The starting design is an antibody Fv set against a DUF3906 family protein from Bacillaceae. Its heavy chain (HC) lays a long CDR-H3 loop across a hydrophobic patch, while its light chain (LC) meets acidic side chains and exposed backbone nearby.

Target: MYYVYFETEPRLLHEGTKYNVEVPTRELQDQIANELEKYGEVFNVQKLDAPVDQFPVLTKETYKRNI

Starting design: VH: QVQLVQSGAEVKKPGSSVKVSCKASGGTLGNSPVSWVRQAPGQGLEWMGWIVPKSGITNYAQKFQGRVIITADESSNTAYMELNSLKSEDTAVYYCAKGEDEEFFGIPIPNFGEFSIWGQGTMVTVSS VL: DIVLTQTPLSLPVSLGDQASISCRSSQSLQSKRGKARLHWYLQKPGQSPKLLIYKVSFLYSGVPDRFSGSGSGTDFTLKISRVEAEDLGVYFCSQRDDDYTITFGAGTKLELK

Predicted complex (target, then binder):
């Protein structure tokens, strides 16, 4: 599994919320990282081989429930 | 897409105040800040401040600190800008503007500073 | 406050010309938290500004690919590969800093020779 780490600031200017996105391939990892860079208040996008501990891991199941 | 619809043109005397409204249509004000930007006749764009609609947090440009009050009313889906102690140099078109509200994996992502959505503008004329 | 200096202030062109507009900031726009928040707008007479390019180089939805943005640090450029009549108007750059304050450049008028 591959990961994309990112930070947001949905409500407060100086505070971000931190997330990992779990994807099955490097191709999807690249695609997700590139997509995230297009968002206005997305920060510190990183492609990783492991999730950053302590922060939520977003999966296909989480994505599907919001679509 | 959300549209921003502003109140009509105003003619004001020096020393008075003006309050311009900015109503979201086809959606809500959302999570992204609503900014106010003015443009004097034949001049450039000047940012005045913003408000985050849900929290009420504001940020004002230093030039307008103490003269501008920006508010939002979620129940009416409307943001407001009040400019006090008007002078003739405050004659301008006043715009509200905001970025789109985006979502990624169910996570709301607001946009600050890339104004993809603009109101039609409100002409405020300050003259004696 | 960060000052954005646009050059030229007026850019006379013929249709089909390549055009290049500069935006230079008084301090680096390199964000502590990612890509520079440097944006470009076009304002046609009697209209509200329209977003063209955001975060230096991303084209906003529906903007033709003859528009491009580039730059880093203090030096940013908007280019039009082949100017069309609908591209005429005033171009503004803007920035949002890490304290969430916003400033605009003075504008560049793209006009026919």
């Amino acid at each position: 599994m591959y990961y994309v780490y990112f930070e947001t600031e949905p409500r407060l200017l100086h505070e971000g919320t931190k997330y990992n996105v779990e994807v099955p391939t490097r191709e999807l990892q690249d695609q997700i990282a590139n997509e995230l860079e297009k968002y206005g208040e997305v920060f510190n996008v990183q492609k990783l081989d492991a999730p950053v501990d302590q922060f939520p891991v977003l999966t296909k199941e989480t994505y599907k429930r919001n679509i | 897409q959300v549209q921003l619809v502003q109140s009509g043109a105003e003619v004001k005397k020096p020393g008075s105040s003006v309050k311009v409204s900015c109503k979201a249509s086809g959606g809500t004000l959302g999570n992204s800040p609503v900014s106010w930007v003015r443009q004097a006749p034949g001049q450039g764009l000047e940012w005045m401040g913003w408000i985050v609609p849900k929290s009420g947090i504001t940020n004002y440009a230093q030039k307008f600190q103490g003269r501008v009050i920006i508010t939002a009313d979620e129940s009416s889906n409307t943001a407001y800008m009040e400019l006090n102690s008007l002078k003739s140099e405050d004659t301008a078109v006043y715009y509200c503007a905001k970025g789109e509200d985006e979502e990624f994996f169910g996570i709301p992502i607001p946009n600050f500073g890339e104004f993809s959505i603009w109101g039609q503008g409100t002409m405020v004329t300050v003259s004696s | 406050d960060i000052v954005l200096t646009q050059t030229p202030l007026s850019l006379p062109v013929s249709l089909g010309d390549q055009a290049s507009i500069s935006c230079r900031s008084s301090q680096s726009l390199q964000s502590k938290r990612g890509k520079a928040r440097l944006h470009w707008y076009l304002q046609k007479p009697g209209q509200s500004p329209k977003l063209l390019i955001y975060k230096v180089s991303f084209l906003y939805s529906g903007v033709p690919d003859r528009f491009s943005g580039s730059g880093s640090g203090t030096d940013f450029t908007l280019k039009i590969s082949r100017v069309e009549a609908e591209d005429l108007g005033v171009y503004f750059c803007s920035q949002r800093d890490d304290d969430y304050t916003i400033t605009f450049g003075a504008g560049t008028k793209l006009e026919l020779k």

Every structure and binding effect here comes from a prediction model, not a laboratory test. Numbering is sequential along each chain. Binder residues carry HC or LC, and unlabelled ones belong to the target.

## HC Phe104His

Q: Is HC phenylalanine 104 to histidine a gain or a loss for binding?

A: A predicted loss. This CDR-H3 ring rests against Phe6, Ile32, Leu36 and Tyr39. Histidine yields no reliable pose, perhaps because it is too polar for those neighbours.

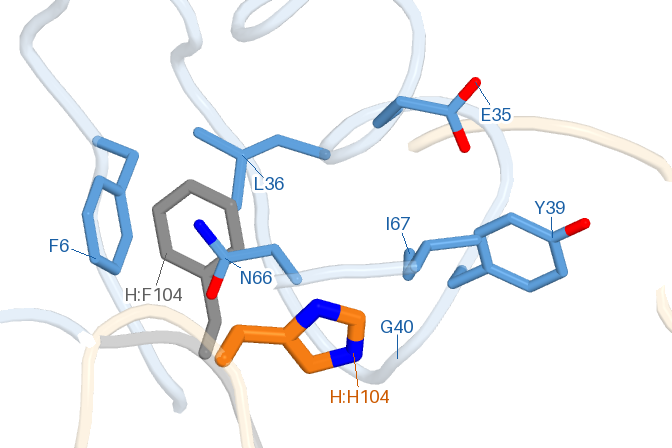
HC Phe104His, old side chain gray and new orange, with target residues including Phe6, Leu36 and Tyr39 in blue. Only one of the repeated predictions is pictured each time, with dashes for its possible hydrogen bonds; only those that persist from model to model count as bonds in the text.

## LC Arg37Leu

Q: Before ordering LC arginine 37 to leucine, should we expect it to hurt binding?

A: No, it is predicted to be essentially neutral. This CDR-L1 position loses hydrogen bonds to the Gly40 and Val42 backbone but keeps touching Phe43, which may be enough. The starting design stays.

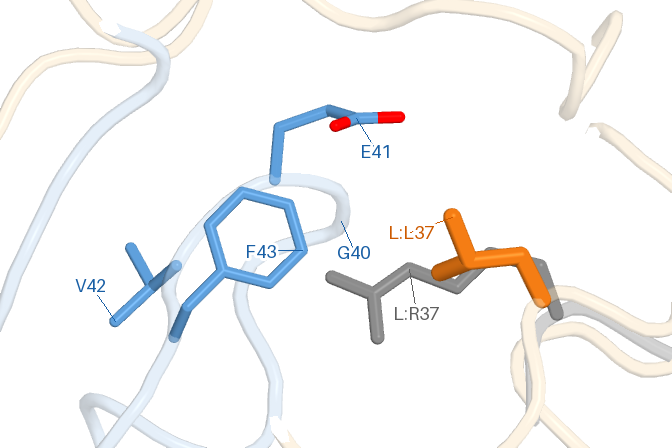
LC Arg37Leu beside Gly40, Val42 and Phe43.

## HC Phe105Gly

Q: True or false: HC phenylalanine 105 to glycine weakens binding.

A: False, predicted binding strengthens. The ring's contacts with Val21, Ile32, Leu58 and Tyr63 give way to a backbone hydrogen bond with Asn66. HC Glu103 also bonds to Asn66, and HC Phe104 reaches Leu58 and Tyr63, suggesting that the loop settles better with less bulk. This becomes the current lead.

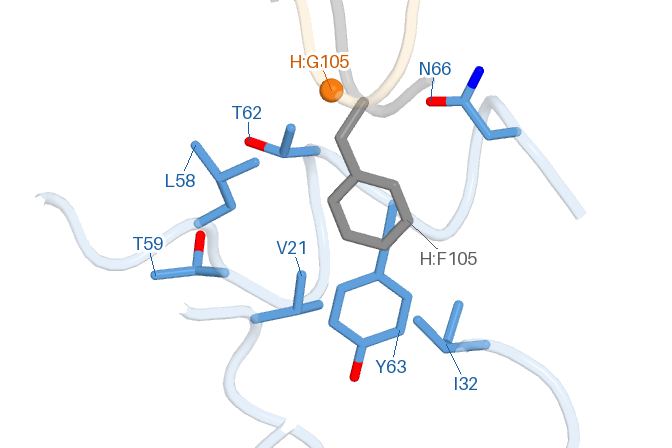
HC Phe105Gly among Val21, Leu58, Tyr63 and Asn66.

## HC Ile107Ser

Q: How is binding affected by HC isoleucine 107 to serine?

A: Very negatively, the model predicts. Isoleucine leans on Tyr19 and Leu58, and the candidate cannot be placed with confidence. Small, polar serine probably covers that greasy surface poorly.

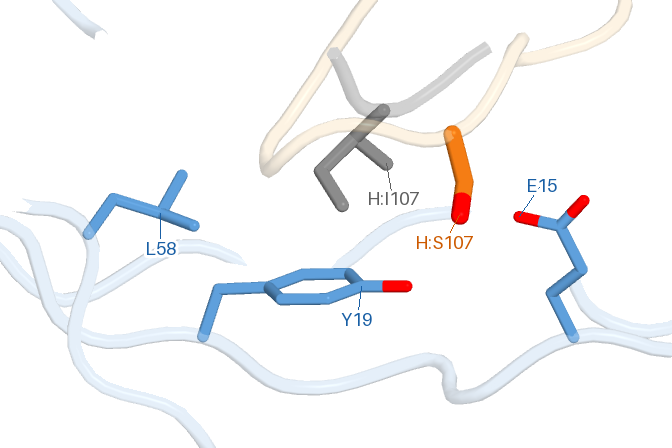
HC Ile107Ser, overlaid on the earlier pose, near Tyr19 and Leu58.

## HC Ile107Val

Q: Rank HC isoleucine 107 to valine against the current lead: which binds more strongly?

A: The candidate is predicted to, and it takes over as lead. Valine keeps both Tyr19 and Leu58, so the contacts do not explain the gain.

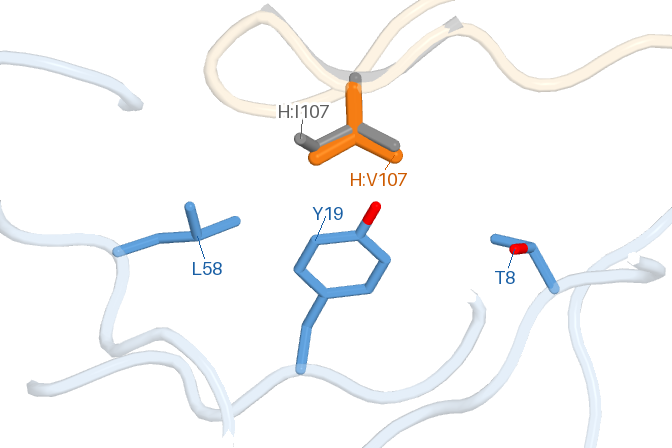
HC Ile107Val near Thr8, Tyr19 and Leu58.

## HC Val52Ile

Q: Would HC valine 52 to isoleucine make the binder better?

A: Probably not; it models worse. In CDR-H2, valine only grazes Leu12, whereas isoleucine sits against it. The added contact leaves the decline unexplained.

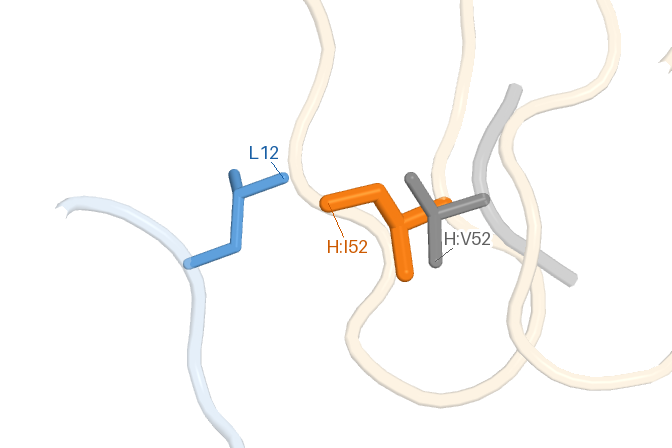
HC Val52Ile beside Leu12.

## LC Arg37Val

Q: Would LC arginine 37 to valine be a gain or a loss?

A: Neither, by prediction, so arginine stays. In the current lead it simply rests on Phe43, and valine does the same.

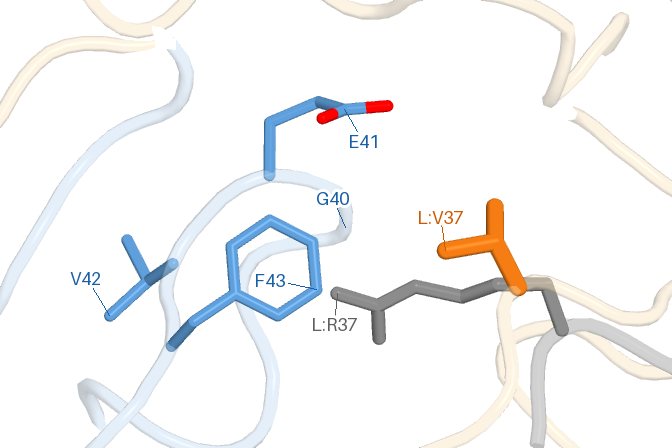
LC Arg37Val near Glu41, Val42 and Phe43.

## HC Glu102Gln and LC Gly34Ser

Q: Does pairing HC glutamate 102 to glutamine with LC glycine 34 to serine hurt binding?

A: No, it is predicted to help, and both changes join the current lead. Glutamine keeps the Tyr39 contact and adds a hydrogen bond to the Gly40 backbone. Serine meets Phe43, where glycine had no steady partner. Shedding a negative charge may also suit this acidic surface, but neither change can be credited alone.

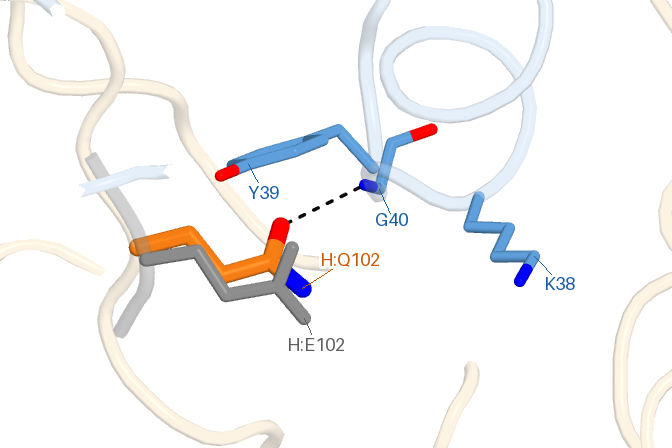
HC Glu102Gln beside Lys38, Tyr39 and Gly40.

## LC Asp98Ile

Q: True or false: LC aspartate 98 to isoleucine makes a weaker binder.

A: True, in the prediction. This CDR-L3 position loses its backbone hydrogen bond to Arg11, and isoleucine finds no lasting contact, possibly because the loop shifts.

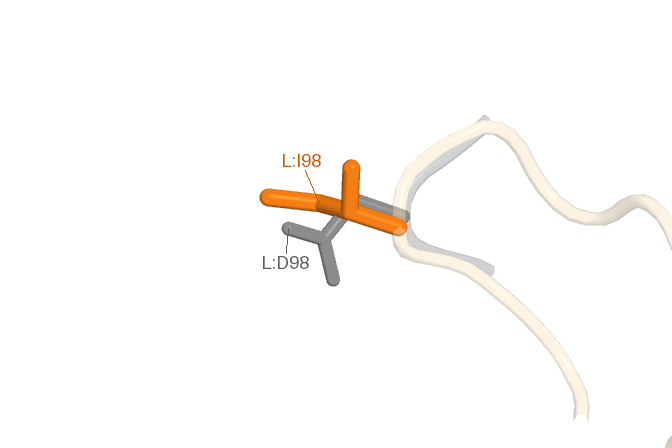
LC Asp98Ile, with no target residue close enough to draw.

## LC Arg96Leu

Q: What does LC arginine 96 to leucine do to binding?

A: It lowers predicted binding. The CDR-L3 arginine forms a salt bridge with Glu41, which uncharged leucine hardly reaches. Losing that pairing is the likely cost.

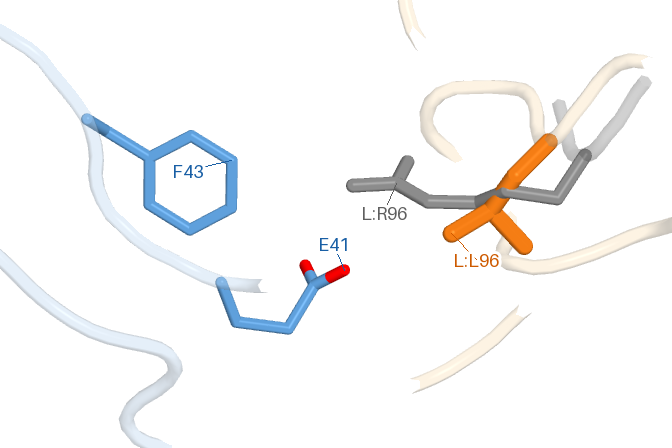
LC Arg96Leu near Glu41 and Phe43.

## HC Phe112Lys

Q: Which binds more strongly, the current lead or HC phenylalanine 112 to lysine?

A: The current lead, by a wide predicted margin. Phenylalanine only brushes Leu12 and Glu41, and lysine only brushes Gly40, so direct contacts explain little. LC Arg37 and LC Lys55 each lose a bond to the target backbone, hinting that the ring supports its surroundings.

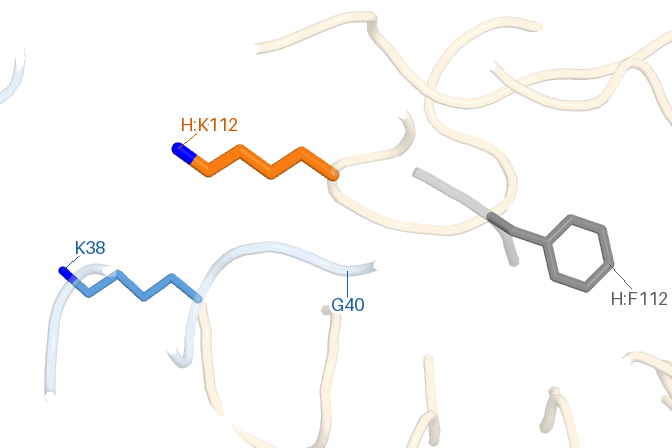
HC Phe112Lys near Lys38 and Gly40, with the old binder overlaid on the new pose.

## LC Arg96Lys

Q: Would LC arginine 96 to lysine improve the binder?

A: Probably not; predicted binding looks unchanged, and arginine stays. Lysine preserves the Glu41 salt bridge. Set beside the leucine result, this suggests that positive charge is what counts.

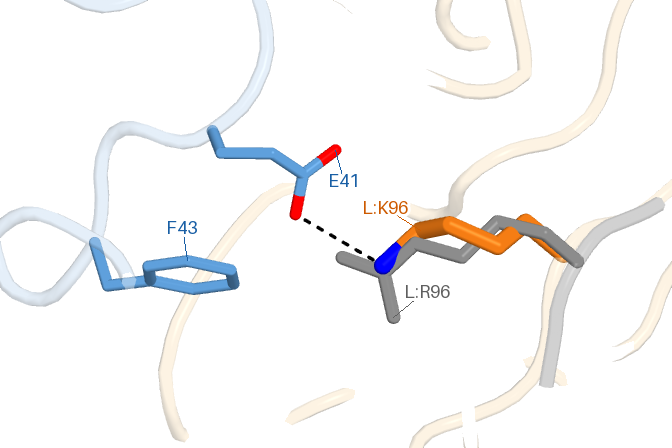
LC Arg96Lys near Glu41 and Phe43.

## LC Arg33Asn and LC Asp98Ile

Q: Is LC arginine 33 to asparagine, together with LC aspartate 98 to isoleucine, a gain or a loss?

A: A computed loss. Asparagine still touches Asn44 but gives up the backbone bond there, the Glu7 salt bridge and the Phe43 contact. Isoleucine again drops the Arg11 bond. Since that change fares worse alone, asparagine's share is unclear.

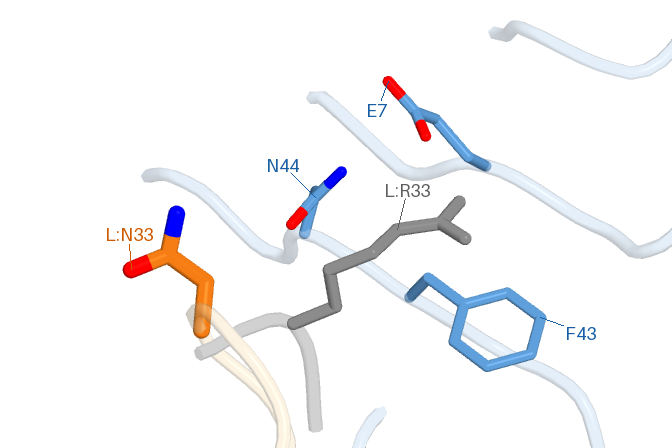
LC Arg33Asn beside Glu7, Phe43 and Asn44.

## HC Phe104Met

Q: Before HC phenylalanine 104 to methionine goes on an order sheet, does it hurt binding?

A: Yes, predicted binding suffers badly. The ring now touches Val21, Ile32, Leu36, Tyr39, Leu58, Tyr63 and Asn66. Methionine picks up Phe6 but loses Val21, Ile32 and Leu58. A flexible chain apparently fills this pocket less well than a broad ring.

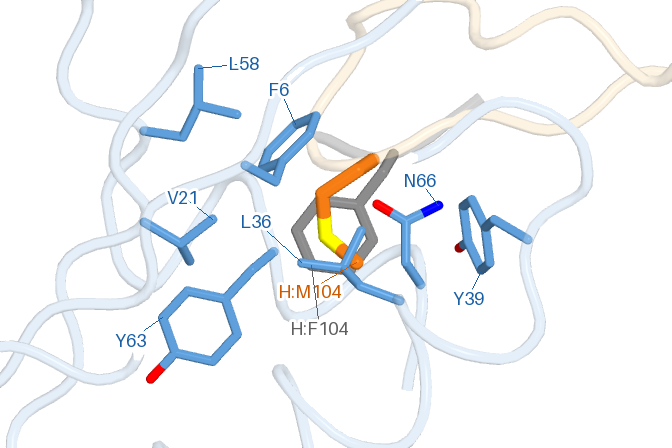
HC Phe104Met among Phe6, Val21, Leu58 and Tyr63.

## HC Val52Met and HC Ile109Met

Q: True or false: HC valine 52 to methionine plus HC isoleucine 109 to methionine weakens binding.

A: True, and the predicted drop is large. HC Met52 trades Leu12 for Leu13, while HC Met109 keeps Tyr39 and Val42 and adds Phe6. CDR-H1 loses contact with both leucines, and HC Gln102 loses its Gly40 bond. Longer side chains may displace the loops, though the blame cannot be divided.

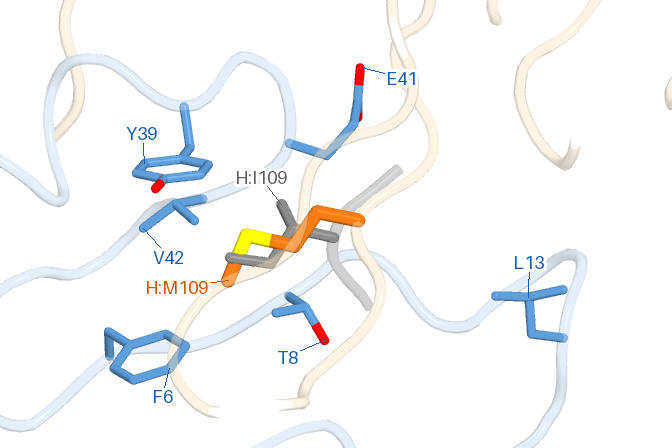
HC Ile109Met near Phe6, Tyr39 and Val42.

## HC Asn31Trp

Q: How is binding affected by HC asparagine 31 to tryptophan?

A: It isn't, really, in the model, so asparagine stays. Either residue touches Leu13 from CDR-H1, and the larger ring finds no new partner.

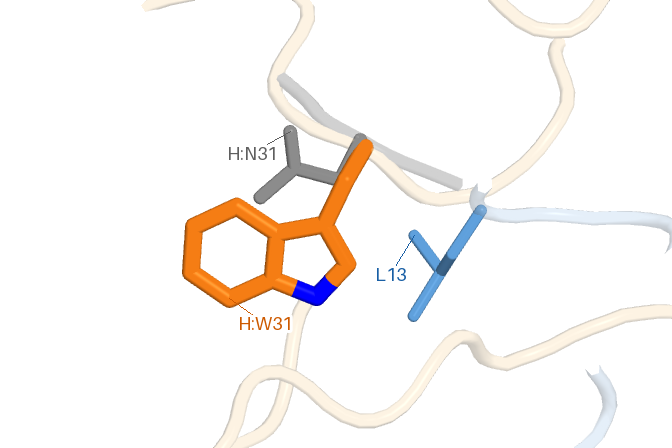
HC Asn31Trp beside Leu13.

## HC Ile109Pro

Q: Rank HC isoleucine 109 to proline against the current lead: which is stronger?

A: The current lead is predicted to be far stronger. Isoleucine nestles against Tyr39 and Val42, whereas proline gives no dependable pose. Its backbone constraint may distort CDR-H3.

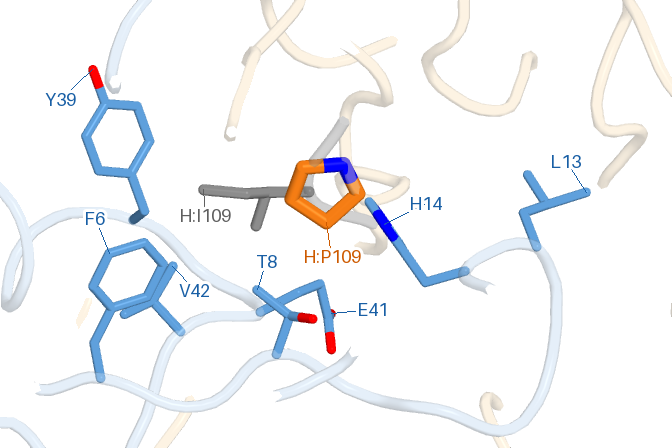
HC Ile109Pro near Tyr39, Glu41 and Val42.

## HC Phe104Val

Q: Would HC phenylalanine 104 to valine make the binder better?

A: Probably not; it models far worse. Valine reaches only Phe6, Leu36 and Tyr39, and both HC Glu103 and HC Gly105 lose their backbone bonds to Asn66. It seems too small to span the pocket.

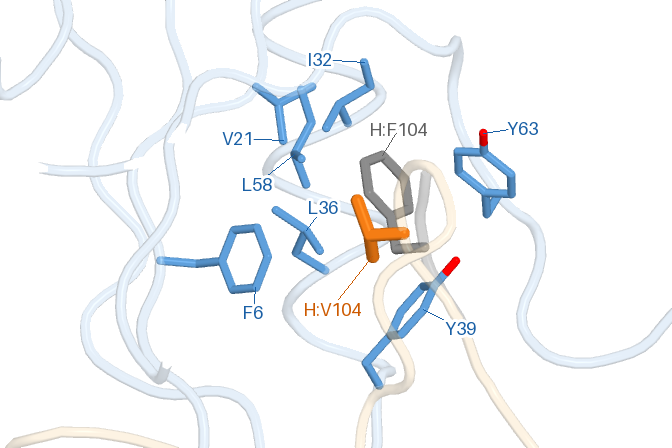
HC Phe104Val among Phe6, Leu36, Tyr39 and Tyr63.

## What the predictions favor

The best design combines HC Phe105Gly, HC Ile107Val, HC Glu102Gln and LC Gly34Ser. It is predicted to be far better than the start, with a confidently modelled interface.

Final design: VH: QVQLVQSGAEVKKPGSSVKVSCKASGGTLGNSPVSWVRQAPGQGLEWMGWIVPKSGITNYAQKFQGRVIITADESSNTAYMELNSLKSEDTAVYYCAKGEDQEFGGVPIPNFGEFSIWGQGTMVTVSS VL: DIVLTQTPLSLPVSLGDQASISCRSSQSLQSKRSKARLHWYLQKPGQSPKLLIYKVSFLYSGVPDRFSGSGSGTDFTLKISRVEAEDLGVYFCSQRDDDYTITFGAGTKLELK

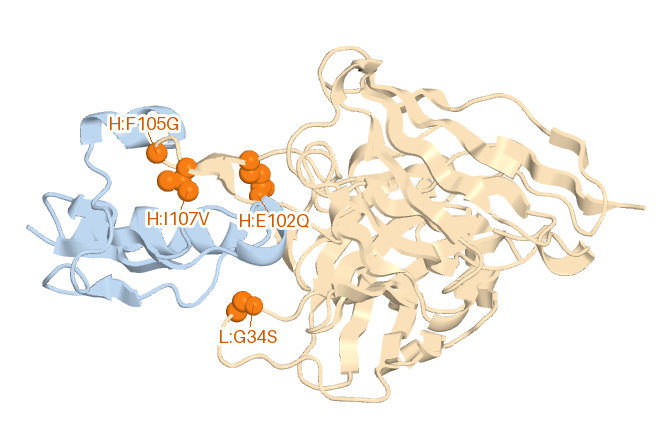
The final complex, target pale blue and binder pale orange, with changed side chains as orange spheres.

The predictions favor a hydrophobic CDR-H3 core: phenylalanine at HC 104 in the pocket around Leu36 and Tyr63, glycine beside it at HC 105, valine at HC 107 against Tyr19 and Leu58, and isoleucine at HC 109 against Tyr39 and Val42. Around that core, they favor a positive charge at LC 96 facing Glu41, and the pairing of HC Gln102 with LC Ser34. HC Val52, HC Phe112 and LC Asp98 look worth keeping despite modest contacts, while HC 31 and LC 37 tolerate the replacements tried.

They argue against smaller, more flexible or more polar residues at HC 104, serine at HC 107, proline at HC 109, lysine at HC 112, extra bulk at HC 52 and losing the charge at LC 96.